Client: The target is 5-formyltetrahydrofolate cyclo-ligase: MTAAAVSGAKRSLRSELKQRLLTMSAEERLRQSRLVTQKVIAHSQYQKSKRISIFLSMQDEIETEEIIKDIFRQGKTCFIPRYQFQSSHMDMVRLASPEEISSLPRTSWNIPQPGEDEVREEALSTGGLDLIFMPGLGFDNHGNRLGRGKGYYDTYLKRCLQSQDGKPYTLALAFREQICPQVPVDENDVKVDEVLYEDSSAP

The starting minibinder is: MKFSKEEKEFIMRPIIEYLARNYDDDDEEAIKEGERLAKSGTDEEFAAFLREFEKRHPKLTIESLRELYKNR

The two are predicted to dock like this:
């Protein structure tokens, strides 16, 4: 499949997935988020991981707030994305506590992230990550992910693979509505190790 | 439709921030065009850009972007 054909297939799939997400009620989003959170907390990879990155969810994503609280409750080290919006560059930067989130600067769309000029610990500079929670617009059962943005996570994962700290486990969090028969991919796309959604297998 | 220079310069920021997590493949060139029009385009050219952009990103309405400016 050519690069142009993949790009067109991705555009079509993004449109379909956005429509599915728009039709979900807030109640259903919360119901599925609670179920996925339970699966995360019970997950062996999560339980053994010490250094974890996790996204601060938008309304059309699995809500991550309770998982973040559990990260700190379990004494794990938590990192969150700091996007460089003019590029596809992102860092995972240390979060000190769940309470810190409320004091972070907010993007125009009310997503907290530390300011670009603030000096913060970056995960890849201080030992890497054991686990990355992966957002996305769509996922298939082959580990393919259709991202929401300019390939921020794909670019970041390639940096992790070049690091000497080892490859993090990648665990996607998804609504059932985000599961597709097949996600189109090209050479720049990186697979996730596992997708958690309400119908995913154990725990 | 009229925009102040200050508003046109502001509006491109929330668009870029939105696209960090809502990107389509054509959006890189669209951002460059929007930034050019914000600096040197007429109000009507900028409005036309925003209407065309809204077709791909229905949540980025001119009303929502102006509201962000008002609440900045």
């Amino acid at each position: 499949m050519t690069a142009a054909a993949v790009s067109g297939a991705k555009r079509s799939l993004r449109s379909e997935l956005k429509q599915r997400l728009l039709t979900m009620s807030a109640e259903e989003r919360l119901r599925q988020s609670r179920l996925v959170t339970q699966k995360v907390i019970a997950h062996s990879q999560y339980q053994k991981s010490k250094r974890i990155s996790i996204f601060l969810s938008m309304q059309d994503e699995i809500e991550t707030e309770e998982i973040i609280k559990d990260i700190f409750r379990q004494g794990k080290t938590c990192f969150i994305p700091r996007y460089q919006f003019q590029s596809s560059h992102m860092d995972m930067v240390r979060l000190a506590s769940p309470e810190e989130i409320s004091s972070l600067p907010r993007t125009s769309w009310n997503i907290p992230q530390p300011g670009e000029d603030e000096v913060r610990e970056e995960a890849l500079s201080t030992g890497g990550l054991d686990l990355i929670f992966m957002p996305g617009l769509g996922f298939d059962n082959h580990g393919n992910r259709l991202g929401r943005g300019k390939g921020y996570y794909d670019t970041y994962l390639k940096r992790c693979l070049q690091s000497q700290d080892g490859k993090p486990y990648t665990l996607a969090l998804a609504f059932r509505e985000q599961i597709c028969p097949q996600v189109p991919v090209d050479e720049n796309d990186v697979k996730v190790d596992e997708v958690l959604y309400e119908d995913s297998s154990a725990p | 439709m009229k925009f102040s220079k200050e508003e046109k310069e502001f509006i491109m920021r929330p668009i870029i921030e939105y696209l960090a997590r809502n990107y389509d493949d054509d959006d890189e060139e669209a951002i460059k065009e929007g930034e050019r029009l914000a600096k040197s385009g007429t109000d009507e050219e900028f409005a036309a850009f925003l209407r065309e952009f809204e077709k791909r990103h229905p949540k980025l309405t001119i009303e929502s972007l102006r509201e962000l400016y008002k609440n900045r």

Consultant: Every structure and outcome here is predicted, and none is measured.

Client: The first round makes Glu17Asn and Leu60Ser in the binder. Glu17 touches target Phe85 and hydrogen-bonds to target Ser108, while Leu60 rests against target Trp109. Is the pair harmful or helpful?

Consultant: Very harmful, by prediction. No reliable bound arrangement emerges, so neither substitution can be singled out. The start remains the parent sequence.

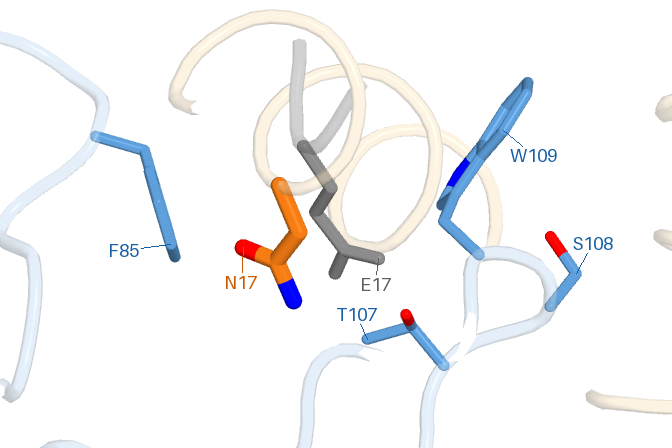
Glu17Asn beside target Phe85, Ser108 and Trp109, with the old side chain gray, the new one orange and target residues blue. The close-ups each come from a single predicted structure, whose polar contacts are dashed; the text follows the consensus of the predictions, so the two can differ.

Client: Next come Glu17Lys and Arg21Gly. Binder Arg21 touches the target's Met58 and Tyr83, hydrogen-bonds to its Leu56 backbone and salt-bridges its Glu61. How is the bound state affected?

Consultant: It is predicted to be strongly destabilised, with no dependable placement. Charge reversal and a helix-loosening glycine could both contribute.

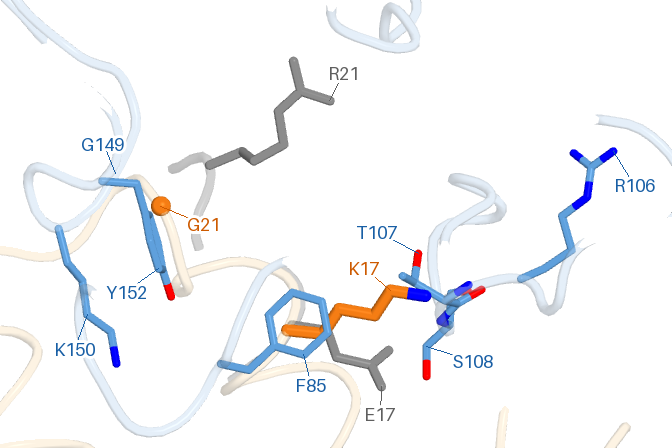
Arg21Gly and Glu17Lys overlaid on the parent's pose, with target Phe85, Ser108 and Tyr152.

Client: Binder Pro14 contacts target Trp109, including a backbone hydrogen bond, and Asp24 grazes target Arg14. Would Pro14Asp with Asp24Val bind better or worse?

Consultant: Worse, as modelled. Its docking is uncertain, so contacts offer no explanation.

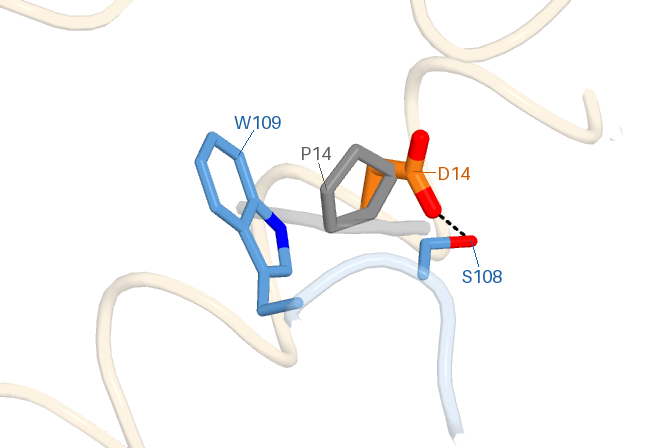
Pro14Asp beside target Ser108 and Trp109.

Client: Binder Asn22 shares a backbone hydrogen bond with target Arg148, and Ser64 brushes target Trp109. Do Asn22Met and Ser64Phe harm or help?

Consultant: They are predicted to harm the complex. Without a trustworthy structure, the cause stays open.

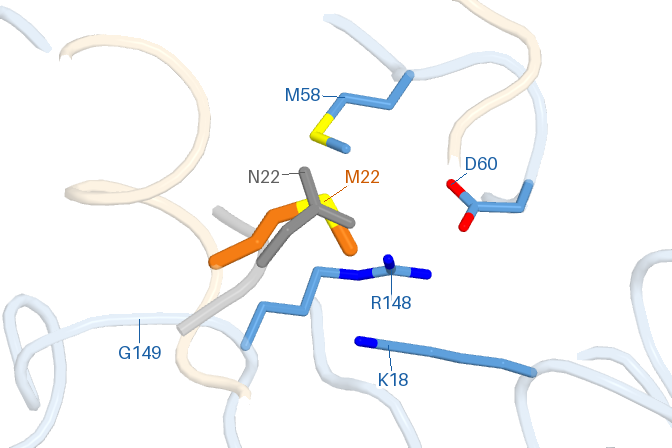
Asn22Met near target Lys18, Met58 and Arg148.

Client: How would you characterise Ile16Asp with Arg21Tyr? Binder Ile16 lies against target Phe85 and Gln86, and Arg21 pairs with target Glu61.

Consultant: The modelled bound state is greatly stabilised, and this becomes the parent sequence. Asp16 still touches Phe85. Tyr21 gives up arginine's polar bonds and nestles among target Met58, Tyr83, Ile111 and Arg148. A ring plausibly suits that largely hydrophobic patch, but the gain belongs to the pair.

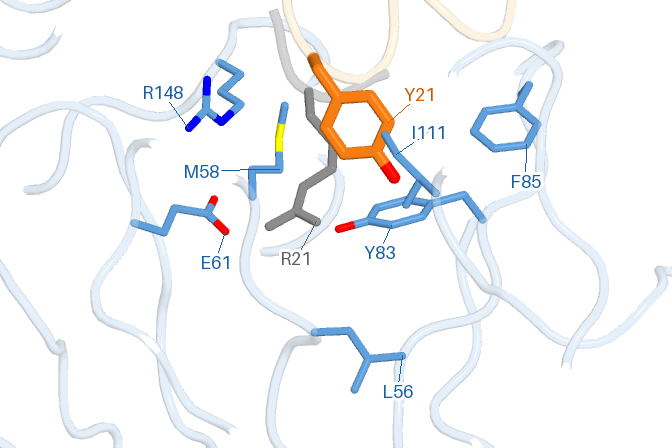
Arg21Tyr among target Met58, Glu61, Tyr83, Ile111 and Arg148.

Client: Binder Tyr18 leans on target Trp109. Tyr23 covers target Gly149 and Lys150 and bonds backbone to backbone with Arg148. Would Tyr18Ile with Tyr23Ser bind better or worse?

Consultant: Far worse, by prediction, with no convincing binding mode. Losing two rings may remove too much packing surface.

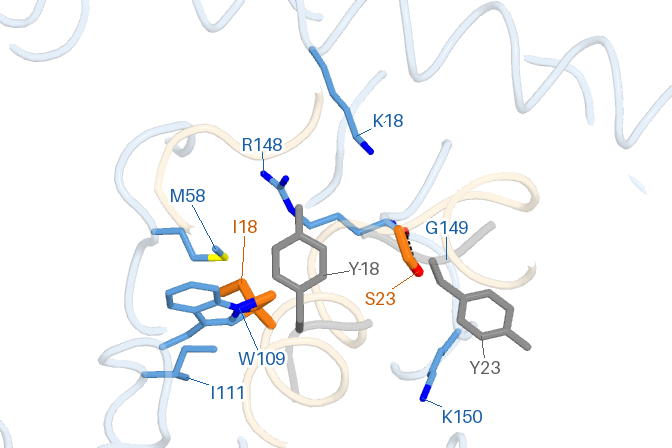
Tyr23Ser and Tyr18Ile with target Trp109, Gly149 and Lys150.

Client: Are Tyr23Arg and Asp24Gln harmful or helpful? Binder Asp24 now salt-bridges target Arg11.

Consultant: Very harmful, as computed. Arg23 keeps tyrosine's partners, but Gln24 only skims target Arg11 and Arg14. Adding positive charge while removing an acid probably suits this basic surface poorly.

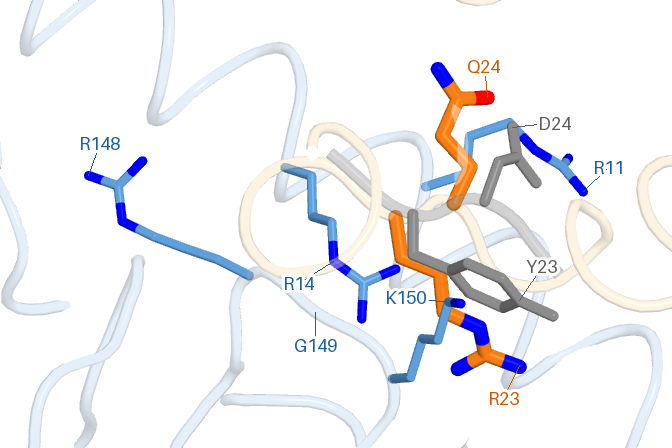
Tyr23Arg and Asp24Gln facing target Arg11, Arg14, Arg148 and Lys150.

Client: Binder Ala20 sits against target Phe85 and Tyr152. What do Ala20Val and Tyr23Trp do to the bound state?

Consultant: Its predicted stability is about the same, so the parent sequence stays. Val20 adds target Tyr83, and Trp23 keeps tyrosine's contacts. Binder Asp16 gains a hydrogen bond to target Gln86, while Asp24 loses packing against target Arg11. Both sites seem to tolerate extra bulk.

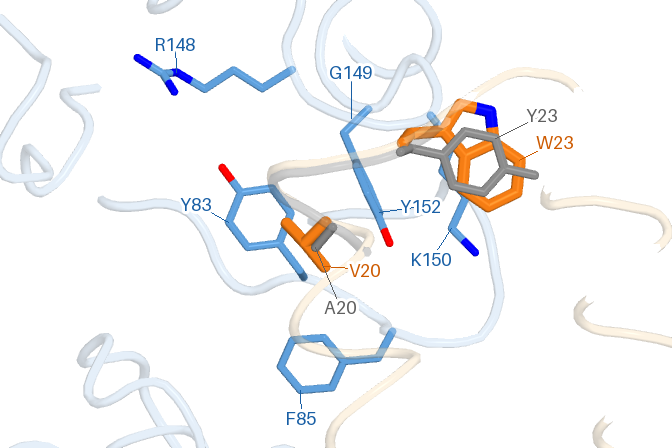
Ala20Val and Tyr23Trp with target Tyr83, Phe85, Lys150 and Tyr152.

Client: Would Glu17Ser with Asp25Asn bind better or worse? Binder Glu17 now also touches target Thr107, and Asp25 hydrogen-bonds to target Ser7.

Consultant: Predicted binding is far worse, and the placement is unresolved. Serine may be too short to replace glutamate's bonds, though two acids disappear together.

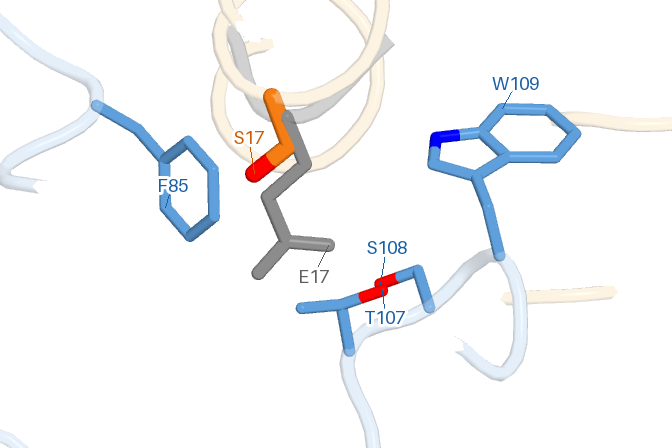
Glu17Ser overlaid on the parent's pose, beside target Phe85, Thr107 and Ser108.

Client: Do Asp25Glu and Ser64Lys harm or help? Binder Asp25 bonds to target Ser7, while Ser64 has no lasting contact.

Consultant: They help in the prediction, and both enter the parent sequence. Glu25 lies along target Ser7, Lys10 and Arg14, salt-bridging the last, and Lys64 reaches target Trp109. Extra length may pay at either site.

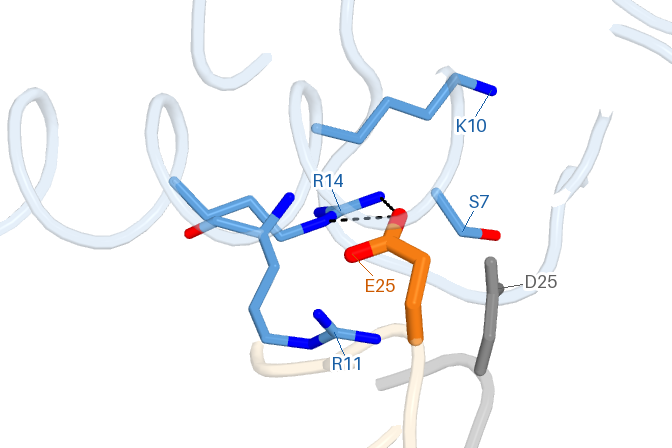
Asp25Glu beside target Ser7, Lys10, Arg11 and Arg14.

Client: How do Glu17Gln and Leu60Met affect the bound state? The old residues bond to target Ser108 and touch target Trp109, respectively.

Consultant: It is computed to be strongly destabilised. Both new residues keep the same contacts, which leaves the drop unexplained. Glutamate's charge may matter, or methionine may fit less well.

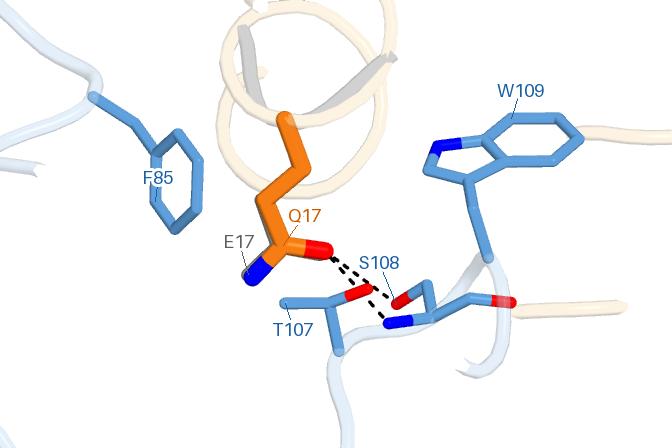
Glu17Gln beside target Phe85, Thr107 and Ser108.

Client: Would Glu17Asp with Tyr21Gln bind better or worse? Binder Tyr21 rests on target Met58, Tyr83 and Ile111.

Consultant: Far worse, as modelled. Asp17 keeps the charge but loses the Ser108 bonds, probably for lack of reach. Gln21 loses Tyr83 and hydrogen-bonds to target Arg148. Binder Pro14 also loses its Trp109 packing, and binder Asn22 its backbone bond.

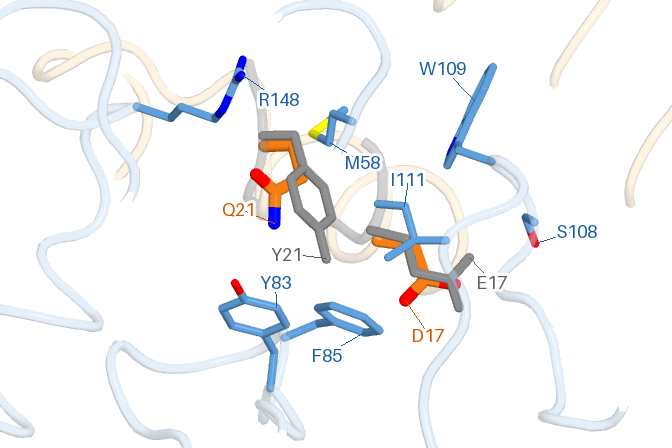
Glu17Asp and Tyr21Gln with target Met58, Tyr83, Ser108 and Arg148.

Client: Are Asp24Glu and Leu60Val harmful or helpful? Binder Asp24 pairs with target Arg11, and Leu60 meets target Trp109.

Consultant: Helpful, by prediction, and both are carried forward. Glu24 salt-bridges target Lys18 instead. Val60 keeps Trp109, although binder Leu68 loses it. The longer acid may find a better partner, but its effect is not isolated.

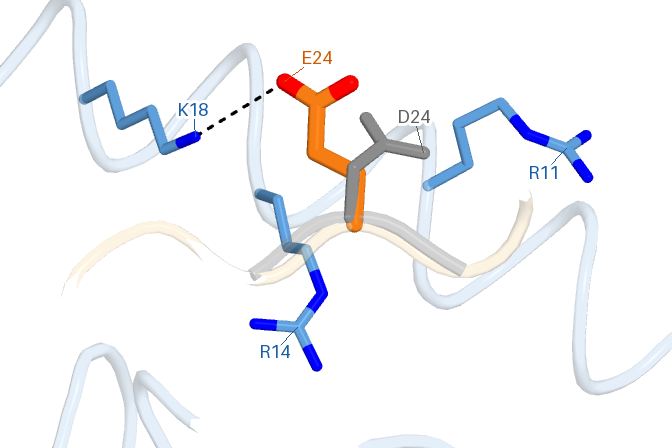
Asp24Glu with target Arg11, Arg14 and Lys18.

Client: What is the impact of Asp16Met and Glu17Met? Binder Asp16 touches target Phe85 and Gln86, and Glu17 still bonds to target Ser108.

Consultant: The modelled complex is greatly destabilised. Met16 keeps both neighbours and binder Leu68 regains Trp109, but Met17 retains only Phe85. Its inability to replace glutamate's hydrogen bonds is a likely cause.

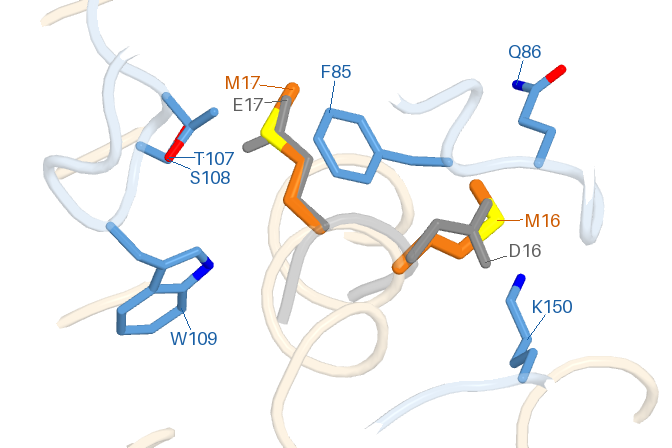
Glu17Met and Asp16Met with target Phe85, Gln86 and Ser108.

Client: Would Glu17Ser with Glu25His bind better or worse? Binder Glu25 holds the salt bridge to target Arg14.

Consultant: Far worse is the prediction. The binder shifts: Ser17 bonds to target Trp109 instead of Ser108, and His25 merely grazes target Arg11. Binder Asp16, Ala20 and Asn22 lose contacts too, suggesting that one or both glutamates help position the binder.

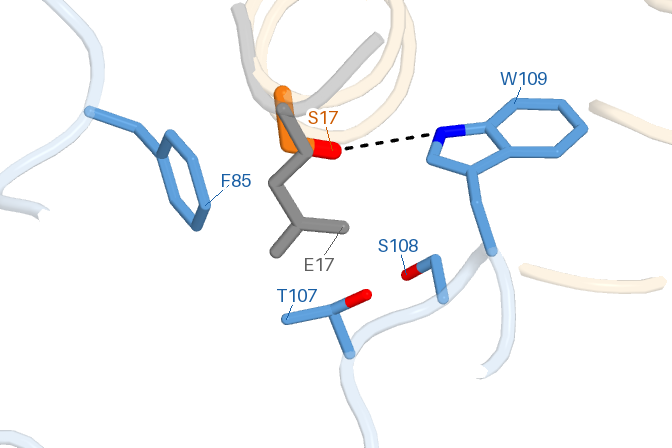
Glu17Ser near target Phe85, Ser108 and Trp109.

Client: Do Arg13Glu and Glu24Gln harm or help? Binder Arg13 has no persistent partner, and Glu24 pairs with target Lys18.

Consultant: Neither; the prediction is roughly neutral, and the parent sequence stays. Neither new residue holds a contact. Binder Glu17 trades one Ser108 bond for bonds to target Thr107 and the Trp109 backbone. The Lys18 bridge appears dispensable here, perhaps because Glu13 makes up the negative charge.

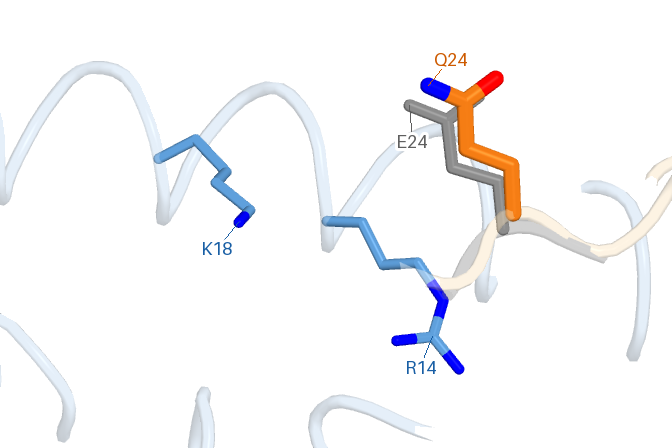
Glu24Gln near target Arg14 and Lys18.

Client: How would you characterise Ala20Gln with Tyr21Arg? Binder Ala20 touches target Phe85 and Tyr152, and Tyr21 covers the patch around target Met58.

Consultant: Predicted stability is essentially unaltered, so neither is kept. Gln20 meets the target's Tyr83 and Tyr152 and hydrogen-bonds to its Gln113, while Arg21 recovers the bonds to target Leu56 and Glu61. Contacts around target Phe85 and Gln86 also rearrange. Polar bonds may compensate for the lost ring.

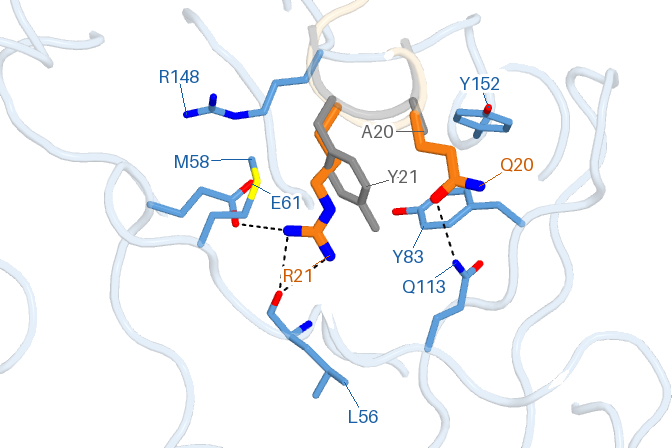
Tyr21Arg and Ala20Gln among target Leu56, Glu61, Tyr83, Gln113 and Tyr152.

Client: Which design ranks best overall?

Consultant: The one carrying Ile16Asp, Arg21Tyr, Asp24Glu, Asp25Glu, Leu60Val and Ser64Lys, which is predicted to bind far better than the start: MKFSKEEKEFIMRPIDEYLAYNYEEDDEEAIKEGERLAKSGTDEEFAAFLREFEKRHPKVTIEKLRELYKNR

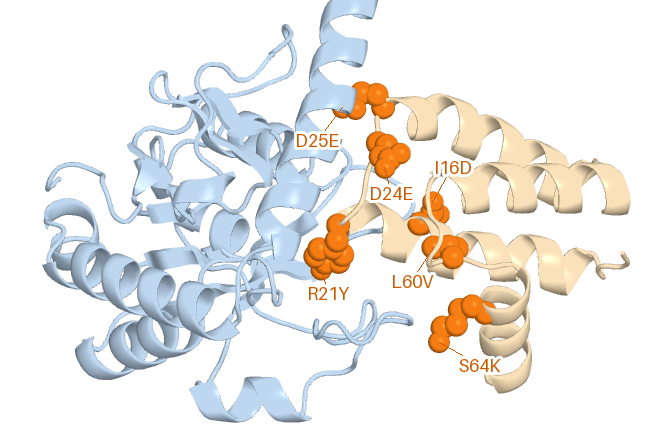
The final complex, with the target pale blue, the binder pale orange and substituted side chains as orange spheres.

Client: What does this target want from a binder?

Consultant: The predictions favour glutamate at binder position 17, hydrogen-bonded to target Ser108. Every replacement fares far worse, though always alongside another substitution. They also favour Asp16 together with Tyr21, whose ring meets target Met58, Tyr83 and Ile111, although Arg21 paired with Gln20 does comparably.

Around target Trp109, they favour packing from binder Pro14, Tyr18, Val60 and Lys64. Binder positions 22 and 23 supply backbone bonds to target Arg148, preferably with an aromatic side chain at 23. Acids at 24 to 26 complement target Lys18, Arg14 and Arg11.

The changes to avoid, on these predictions, are shortening or neutralising Glu17, removing the rings at 18 and 23 together, and making binder positions 23 and 24 jointly more positive.